# Binder Contacts on a Phage Head-Tail Connector Protein

## The target and the starting binder

An aspartate in a short loop, flanked by helices, gave this site its most distinctive feature: a negative charge beside exposed backbone and a largely greasy surface. The target was the phage gp6-like head-tail connector protein from Staphylococcus pseudintermedius, and the sequence studied may be only one of its domains. All structures and binding outcomes described here were computed, not measured.

Target sequence: MLTLELEDVKNRLRIDHDFDDAEIKGLIQASEQEIQGAVSGYKKADAFYEDNALYRLAVVNQVGHHYESRATTSQFVKHDVAPSSLALIQSLRGAYALWKSDASNTE

Starting binder sequence: SEEEREREREEAEREFERNMERIREQFLDFLEDEYRIEKKKARDDGDEEAAEEKMERQYKQFQKAFAAQREAFEEELREAEHQ

The predicted pose of the binder on its target:
């Protein structure tokens, strides 16, 4: 994925070291599954997520949430990272519902 | 009490607006970064029109999602008032 590559995600989260690369790769995969599960469930919706910048933003934020919760600094900066993961998921759910309707009548 | 529920509803509305504004700001920054990369690729390939169409599609998709979420939130508030 163009914008869910390790280096892009690290840059957006302002991670400037390589110590956690393997963990971050795993978190990206897990976060994609979490966002898609919350938005479309187990239904195939690959086309909805393809070239979807709002989805990519939601995944990046979810990765940041997990990464900071696992890092020792998460207690100190918890309120500086205000993940509105629910708000992003709700926005994607609304868009997904419209996309399903439009997919039936795609122009 | 009803007064506590009304205060909680008003706080939920303020939180919703703050969250939507925060998401909009994050998305616009995110989208700008993506299109800087795509514009560079398009210039190398000579297809800047494709990059602009992608940017416009992503922005329109965001606007639809944003409007749908706001509409759903407002409908929930109206339903609560009718009970």

The aspartate was D51 of the target. The binder, an 83-residue minibinder, met the site with two helices. From helix 1, I23, Q26, F27, F30 and E34 reached target residues including R12, A53, R56, L57, A87 and L88. From helix 2, K54, R57 and Q58 met the D51 loop, while A65, A68 and Q69 lay along target residues A87 to G94. Each mutant was built on the current lead, the best design so far, and replaced it only if predicted to bind better.

## The D51 loop and the greasy face of helix 1

The first mutant carried Q58V. In helix 2, Q58 had hydrogen-bonded to the backbone of the target's D51 and A53 and rested against N52 and A53. Introducing Q58V into the binder was predicted to lower its affinity for the target, so the starting design remained the current lead. V58 had no reliable modelled position. Valine cannot form side-chain hydrogen bonds, which probably left the loop's polar backbone unsatisfied.

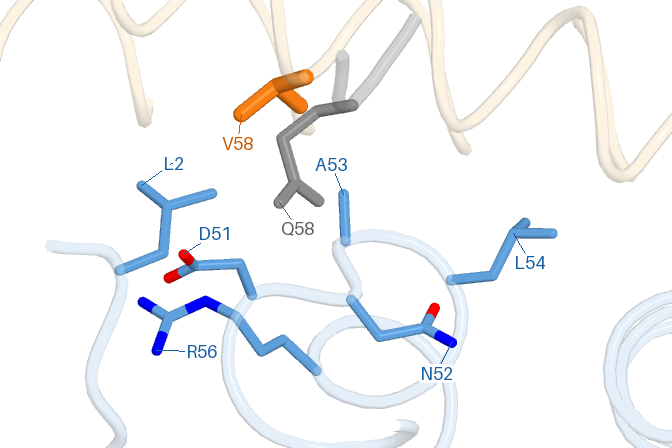
Close-up of Q58V, with the old side chain in gray, the new one in orange and target residues L2, D51, N52, A53, L54 and R56 in blue. Throughout, dashed lines are the polar contacts of just the one model drawn; the text goes by what most predictions agree on, which may be fewer bonds.

The next mutant combined F30L, I37K and E56K. F30 had covered the target's R12, A53, R56 and L57 from helix 1; I37 and E56 had no lasting contact. Checked in silico, F30L/I37K/E56K looked like a wash for predicted binding, and the current lead stayed. L30 kept only R12 and L57, K37 formed a salt bridge with the target's D8, and K56 touched nothing steadily. The lost packing and the new charge pair may have offset each other.

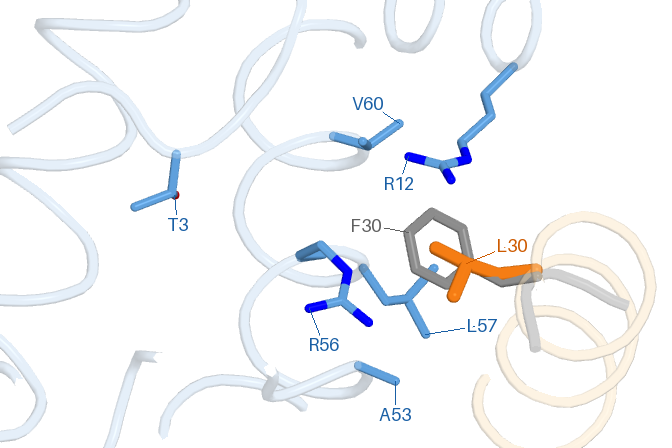
Close-up of F30L with target residues T3, R12, A53, R56, L57 and V60.

F27R changed a helix 1 phenylalanine that had sat against the target's A53, L54 and L57. Seemingly, the F27R mutant's predicted affinity for the target was lower than that of the current lead, which was retained. The model could not place R27 with confidence. A charged side chain probably suited this nonpolar patch poorly.

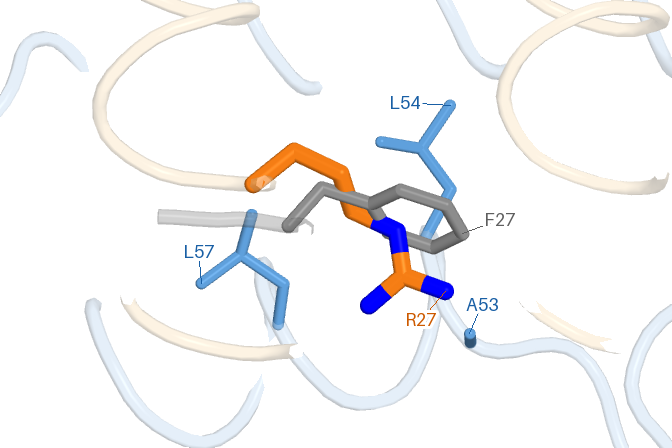
Close-up of F27R with target residues A53, L54 and L57.

The same position changed again in I23V/F27I/K41F, all in helix 1. I23 had packed against the target's A87 and L88, F27 against A53, L54 and L57, and K41 against nothing steady. Predicted affinity after I23V/F27I/K41F stood below that of the current lead, which was kept. None of the new side chains was placed dependably. Isoleucine is greasy but lacks phenylalanine's aromatic ring, which may have mattered, though the three mutations could not be separated.

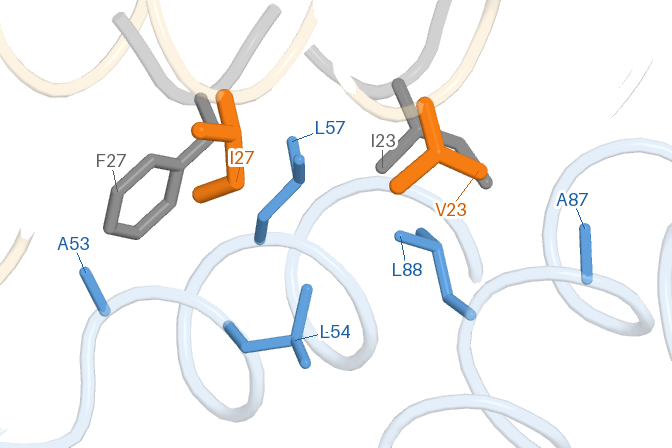
Close-up of F27I and I23V with target residues A53, L54, L57, A87 and L88.

## The middle of both helices

L31Q/Q58V/F62L altered two side chains that had only grazed the target, L31 at A53 and F62 at L54, along with Q58 and its hydrogen bonds to the D51 and A53 backbone. L31Q/Q58V/F62L probably impaired binding, according to the prediction, and the current lead stood. All three replacements lacked a trustworthy position. Losing the polar side chain at 58 offered a likely reason, consistent with Q58V alone, but the other two may have contributed.

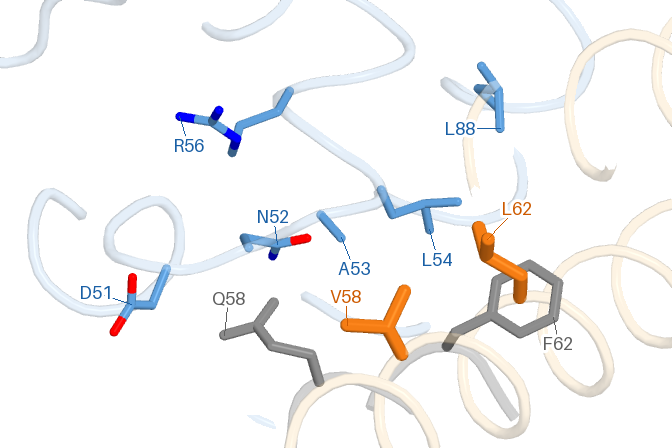
Close-up of Q58V and F62L with target residues D51, N52, A53, L54, R56 and L88.

Q26N/L31Q/Q69Y again included L31, with its slight contact at A53. Q26 had packed on the target's L57 and hydrogen-bonded to N61; Q69 had lain on Q90 and S91, hydrogen-bonding to S91 and to the backbone of A87 and S91. Introducing Q26N/L31Q/Q69Y into the binder was predicted to lower its affinity for the target, leaving the current lead in place. No new side chain was modelled with certainty. Tyrosine's bulk may have been awkward at 69, but the contacts could not assign blame.

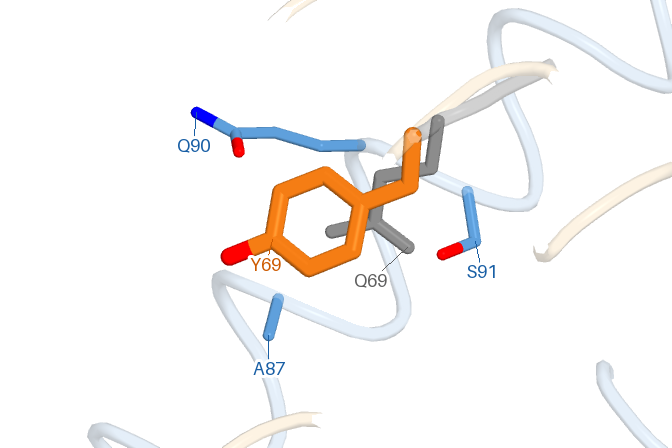
Close-up of Q69Y with target residues A87, Q90 and S91.

## The charged edge at D51

K54R exchanged one positive side chain for another in helix 2, where K54 had formed a salt bridge with the target's D51. Checked in silico, K54R looked like a binder upgrade, in predicted affinity, and became the current lead. R54 kept the salt bridge and also packed against D51. Arginine's larger, flatter charged group probably covered the aspartate more fully.

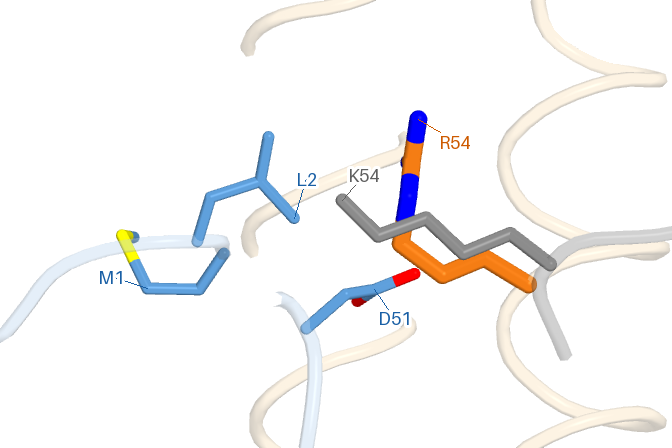
Close-up of K54R with target residues M1, L2 and D51.

D33P/K41I/R57F touched three charged positions. In the current lead, D33 brushed the target's R12, K41 formed a salt bridge with D8, and R57 formed one with D51. Seemingly, the D33P/K41I/R57F mutant's predicted affinity for the target was far lower than that of the current lead, which was retained. None of the replacements had a dependable position. Proline commonly disrupts helices, and two positive charges facing aspartates were gone; any of these could have contributed to the large loss.

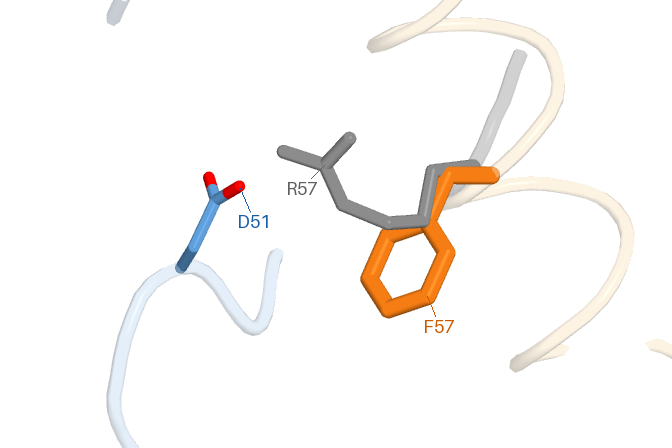
Close-up of R57F with target residue D51.

E21K/Q58N/F66M returned to position 58, where Q58 still bonded to the backbone of D51 and A53 and packed on N52 and A53. E21 and F66 had no steady target contact. Predicted affinity after E21K/Q58N/F66M stood above that of the current lead, so this mutant took its place. N58 hydrogen-bonded to the D51 backbone and to the side chains of D51 and R56, while packing on A53. K21 remained free, and M66 only grazed S91. Asparagine probably helped by retaining a polar amide, though the gain belonged to the trio.

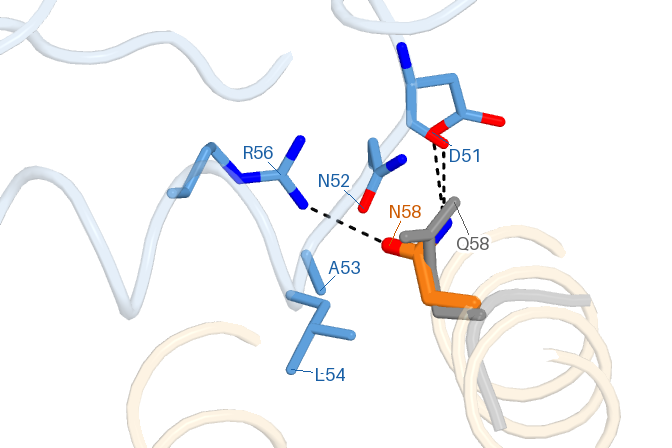
Close-up of Q58N with target residues D51, N52, A53, L54 and R56.

## Position 61, beside the loop

Q61F replaced a helix 2 glutamine that, in the current lead, hydrogen-bonded to the backbone of the target's D51. Q61F probably improved binding, by prediction, and became the current lead. F61 settled against the target's F48, N52, L54 and A95, while N58 held the backbone of both D51 and A53. The aromatic ring probably gained more from this mostly nonpolar surface than the lost hydrogen bond had supplied.

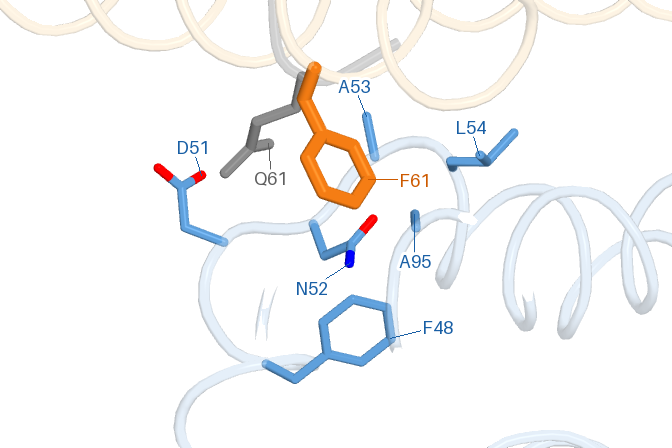
Close-up of Q61F with target residues F48, D51, N52, A53, L54 and A95.

## Helix 1 from R12 to the target's N-terminus

F30L/E38D was tested next. F30 now packed on the target's R12, R56, L57 and V60, and E38 on M1. Introducing F30L/E38D into the binder was predicted to lower its affinity for the target, so the current lead stayed. L30 met only R12 and L57, D38 lost M1, and the K41 salt bridge with D8 disappeared. Reduced contact was a plausible cause, but the two mutations could not be told apart.

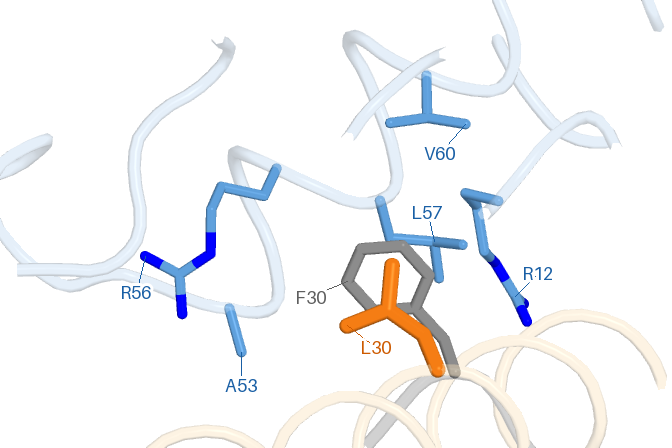
Close-up of F30L with target residues R12, A53, R56, L57 and V60.

R22E/E38R/R57D reversed three charges. R22 had skimmed the target's P83 and S84, E38 had packed on M1, and R57 had formed a salt bridge with D51. Checked in silico, R22E/E38R/R57D looked like a binder downgrade in predicted affinity, and the current lead was kept. R38 lay near the target's R56, a like charge, while E22 and D57 made no steady contact. Unfavorable charge placement probably contributed, even though R54 now formed a salt bridge with D51.

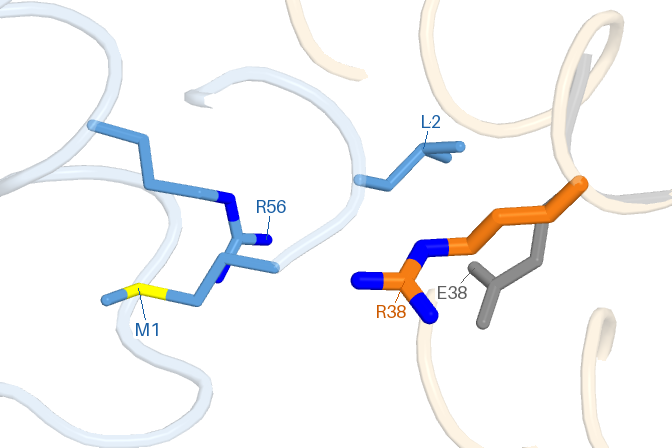
Close-up of E38R with target residues M1, L2 and R56.

F27H/E34D/R54E joined changes in both helices. F27 had packed on the target's A53, L54 and L57; E34 on L2, with a salt bridge to R56; and R54 on M1 and D51. Seemingly, the F27H/E34D/R54E mutant's predicted affinity for the target was far lower than that of the current lead, which remained. The new side chains were left without credible positions. A negative E54 near D51 and a more polar H27 were both plausible liabilities, with their shares unknown.

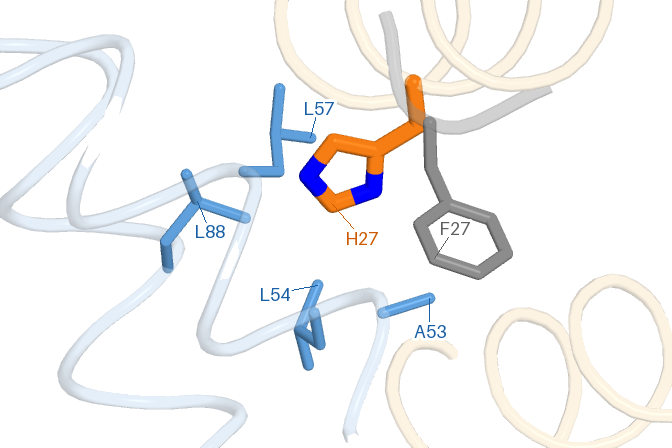
Close-up of F27H with target residues A53, L54, L57 and L88.

F30L appeared again in F30L/E32G/Q69G. F30 had packed on the target's R12, R56, L57 and V60, and Q69 on Q90 and S91 with a hydrogen bond to S91; E32 had been free of the target. Predicted affinity after F30L/E32G/Q69G stood above that of the current lead, and this mutant succeeded it. L30 contacted R12, A53 and L57, G32 nothing, and G69 merely skimmed Q90 and S91. Binder residues D29 and R54 gained salt bridges with R12 and D51, which may have helped, but no single mutation could be credited.

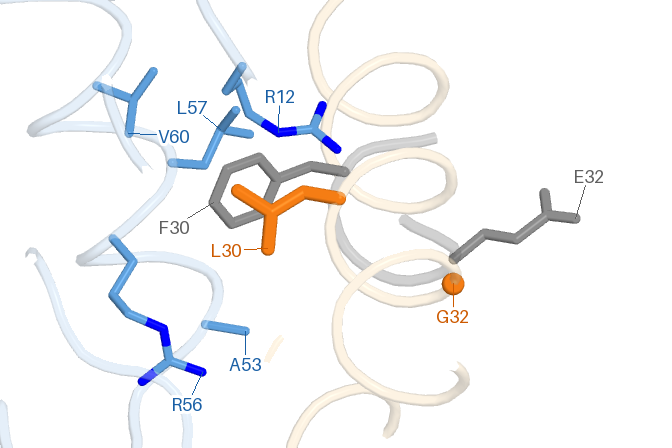
Close-up of F30L and E32G with target residues R12, A53, R56, L57 and V60.

F16H/I37K changed two helix 1 residues: F16, which had grazed the target's Q90, and I37, which had packed on L2. F16H/I37K probably improved binding, as predicted, and became the current lead. H16 still only grazed Q90, whereas K37 formed a salt bridge with D8. That pairing of opposite charges was the likelier source of the gain, though F16H came with it.

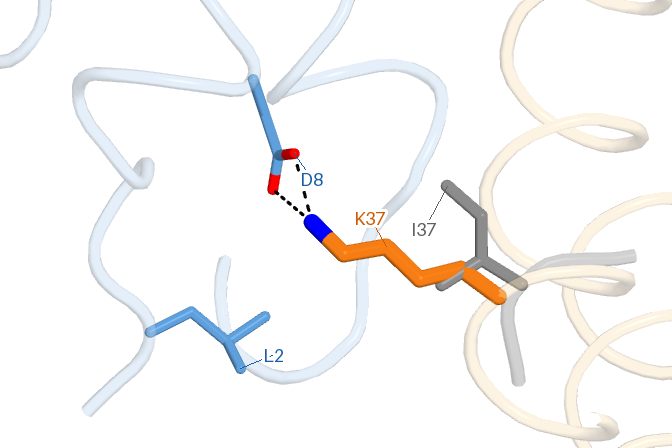
Close-up of I37K with target residues L2 and D8.

E25R/D29S/M55V followed. D29 had formed a salt bridge with the target's R12; E25 and M55 had no steady contact. Introducing E25R/D29S/M55V into the binder kept its predicted affinity for the target about the same, and the current lead was unchanged. S29 hydrogen-bonded to R12, while R25 and V55 stayed clear of the target. The polar contact may have partly made up for the lost charge pair.

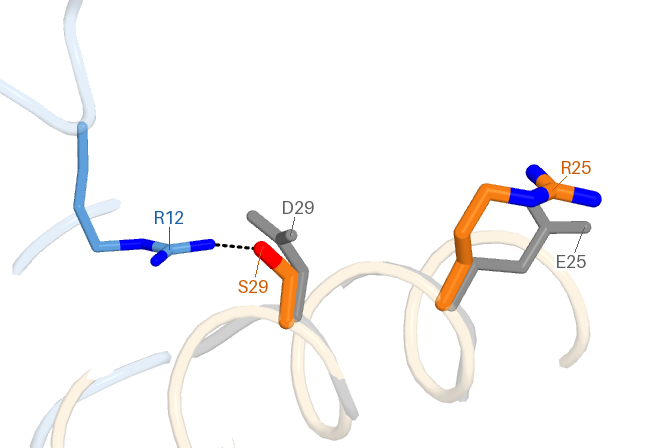
Close-up of D29S and E25R with target residue R12.

E38D was then examined alone, at a position where E38 no longer had a steady target contact. Checked in silico, E38D looked like a wash for predicted binding, so the current lead stayed. D38 just reached M1. The charge was conserved and little contact changed, in keeping with the result.

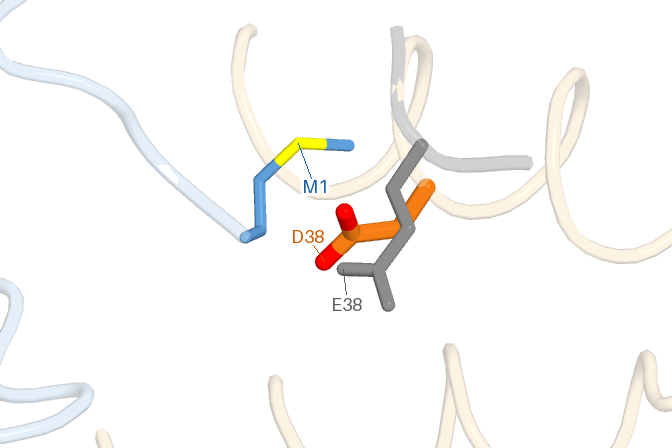
Close-up of E38D with target residue M1.

## The F61 pocket

F61Y added a hydroxyl to the ring that had packed on the target's F48, N52, L54, L92 and A95. Seemingly, the F61Y mutant's predicted affinity for the target was lower than that of the current lead, which was retained. Y61 kept F48, N52 and A95 but lost L54 and L92. The added polar group probably fitted poorly among these mainly nonpolar neighbors.

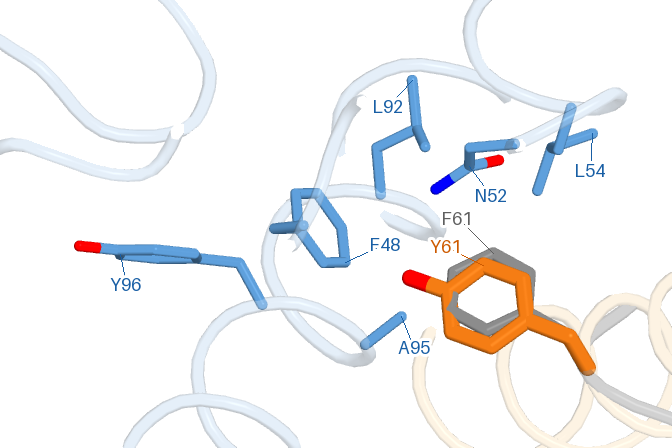
Close-up of F61Y with target residues F48, N52, L54, L92, A95 and Y96.

The overall best was therefore the F16H/I37K mutant, which also carried K54R, E21K/Q58N/F66M, Q61F and F30L/E32G/Q69G. Its predicted affinity was far above that of the starting binder.

Final binder sequence: SEEEREREREEAEREHERNMKRIREQFLDLLGDEYRKEKKKARDDGDEEAAEERMERNYKFFQKAMAAGREAFEEELREAEHQ

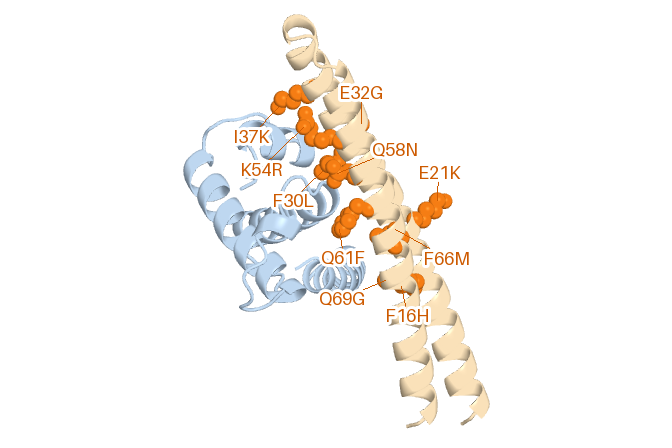
The whole final complex, with the target in pale blue, the binder in pale orange and the side chains that differ from the start as orange spheres.

## What this target wants from a binder

The predictions favored a binder that met the D51 loop with both charge and hydrogen bonds. Arginine was preferred to lysine at 54, and R57 was best left in place, since its replacements appeared only in weaker combinations. Position 58 called for a polar amide: valine alone was worse, while asparagine came with a gain shared by two other mutations.

Beside the loop, position 61 favored phenylalanine over both glutamine and tyrosine. F27 was the other aromatic anchor. Arginine alone weakened predicted binding there, and isoleucine and histidine did no better in company. Position 30 was less settled: leucine appeared in mutants that were level, worse and better.

Along helix 1, acidic side chains suited the target's R12 and R56, through D29, D33 and E34, although serine at 29 was tolerated in combination. Lysine at 37 suited D8, with its benefit not fully isolated. At 69, glycine was accepted in a better trio and tyrosine appeared in a worse one, hinting that bulk was unnecessary there. The nearby alanines at 65, 68 and 72 also made close contacts, but were never varied.

The predictions therefore advised against charge in the greasy patch under F27, added polarity at F61, negative charge facing D51, positive charge near R56, and proline within the helices. The last three warnings rested on combined mutations and remain tentative.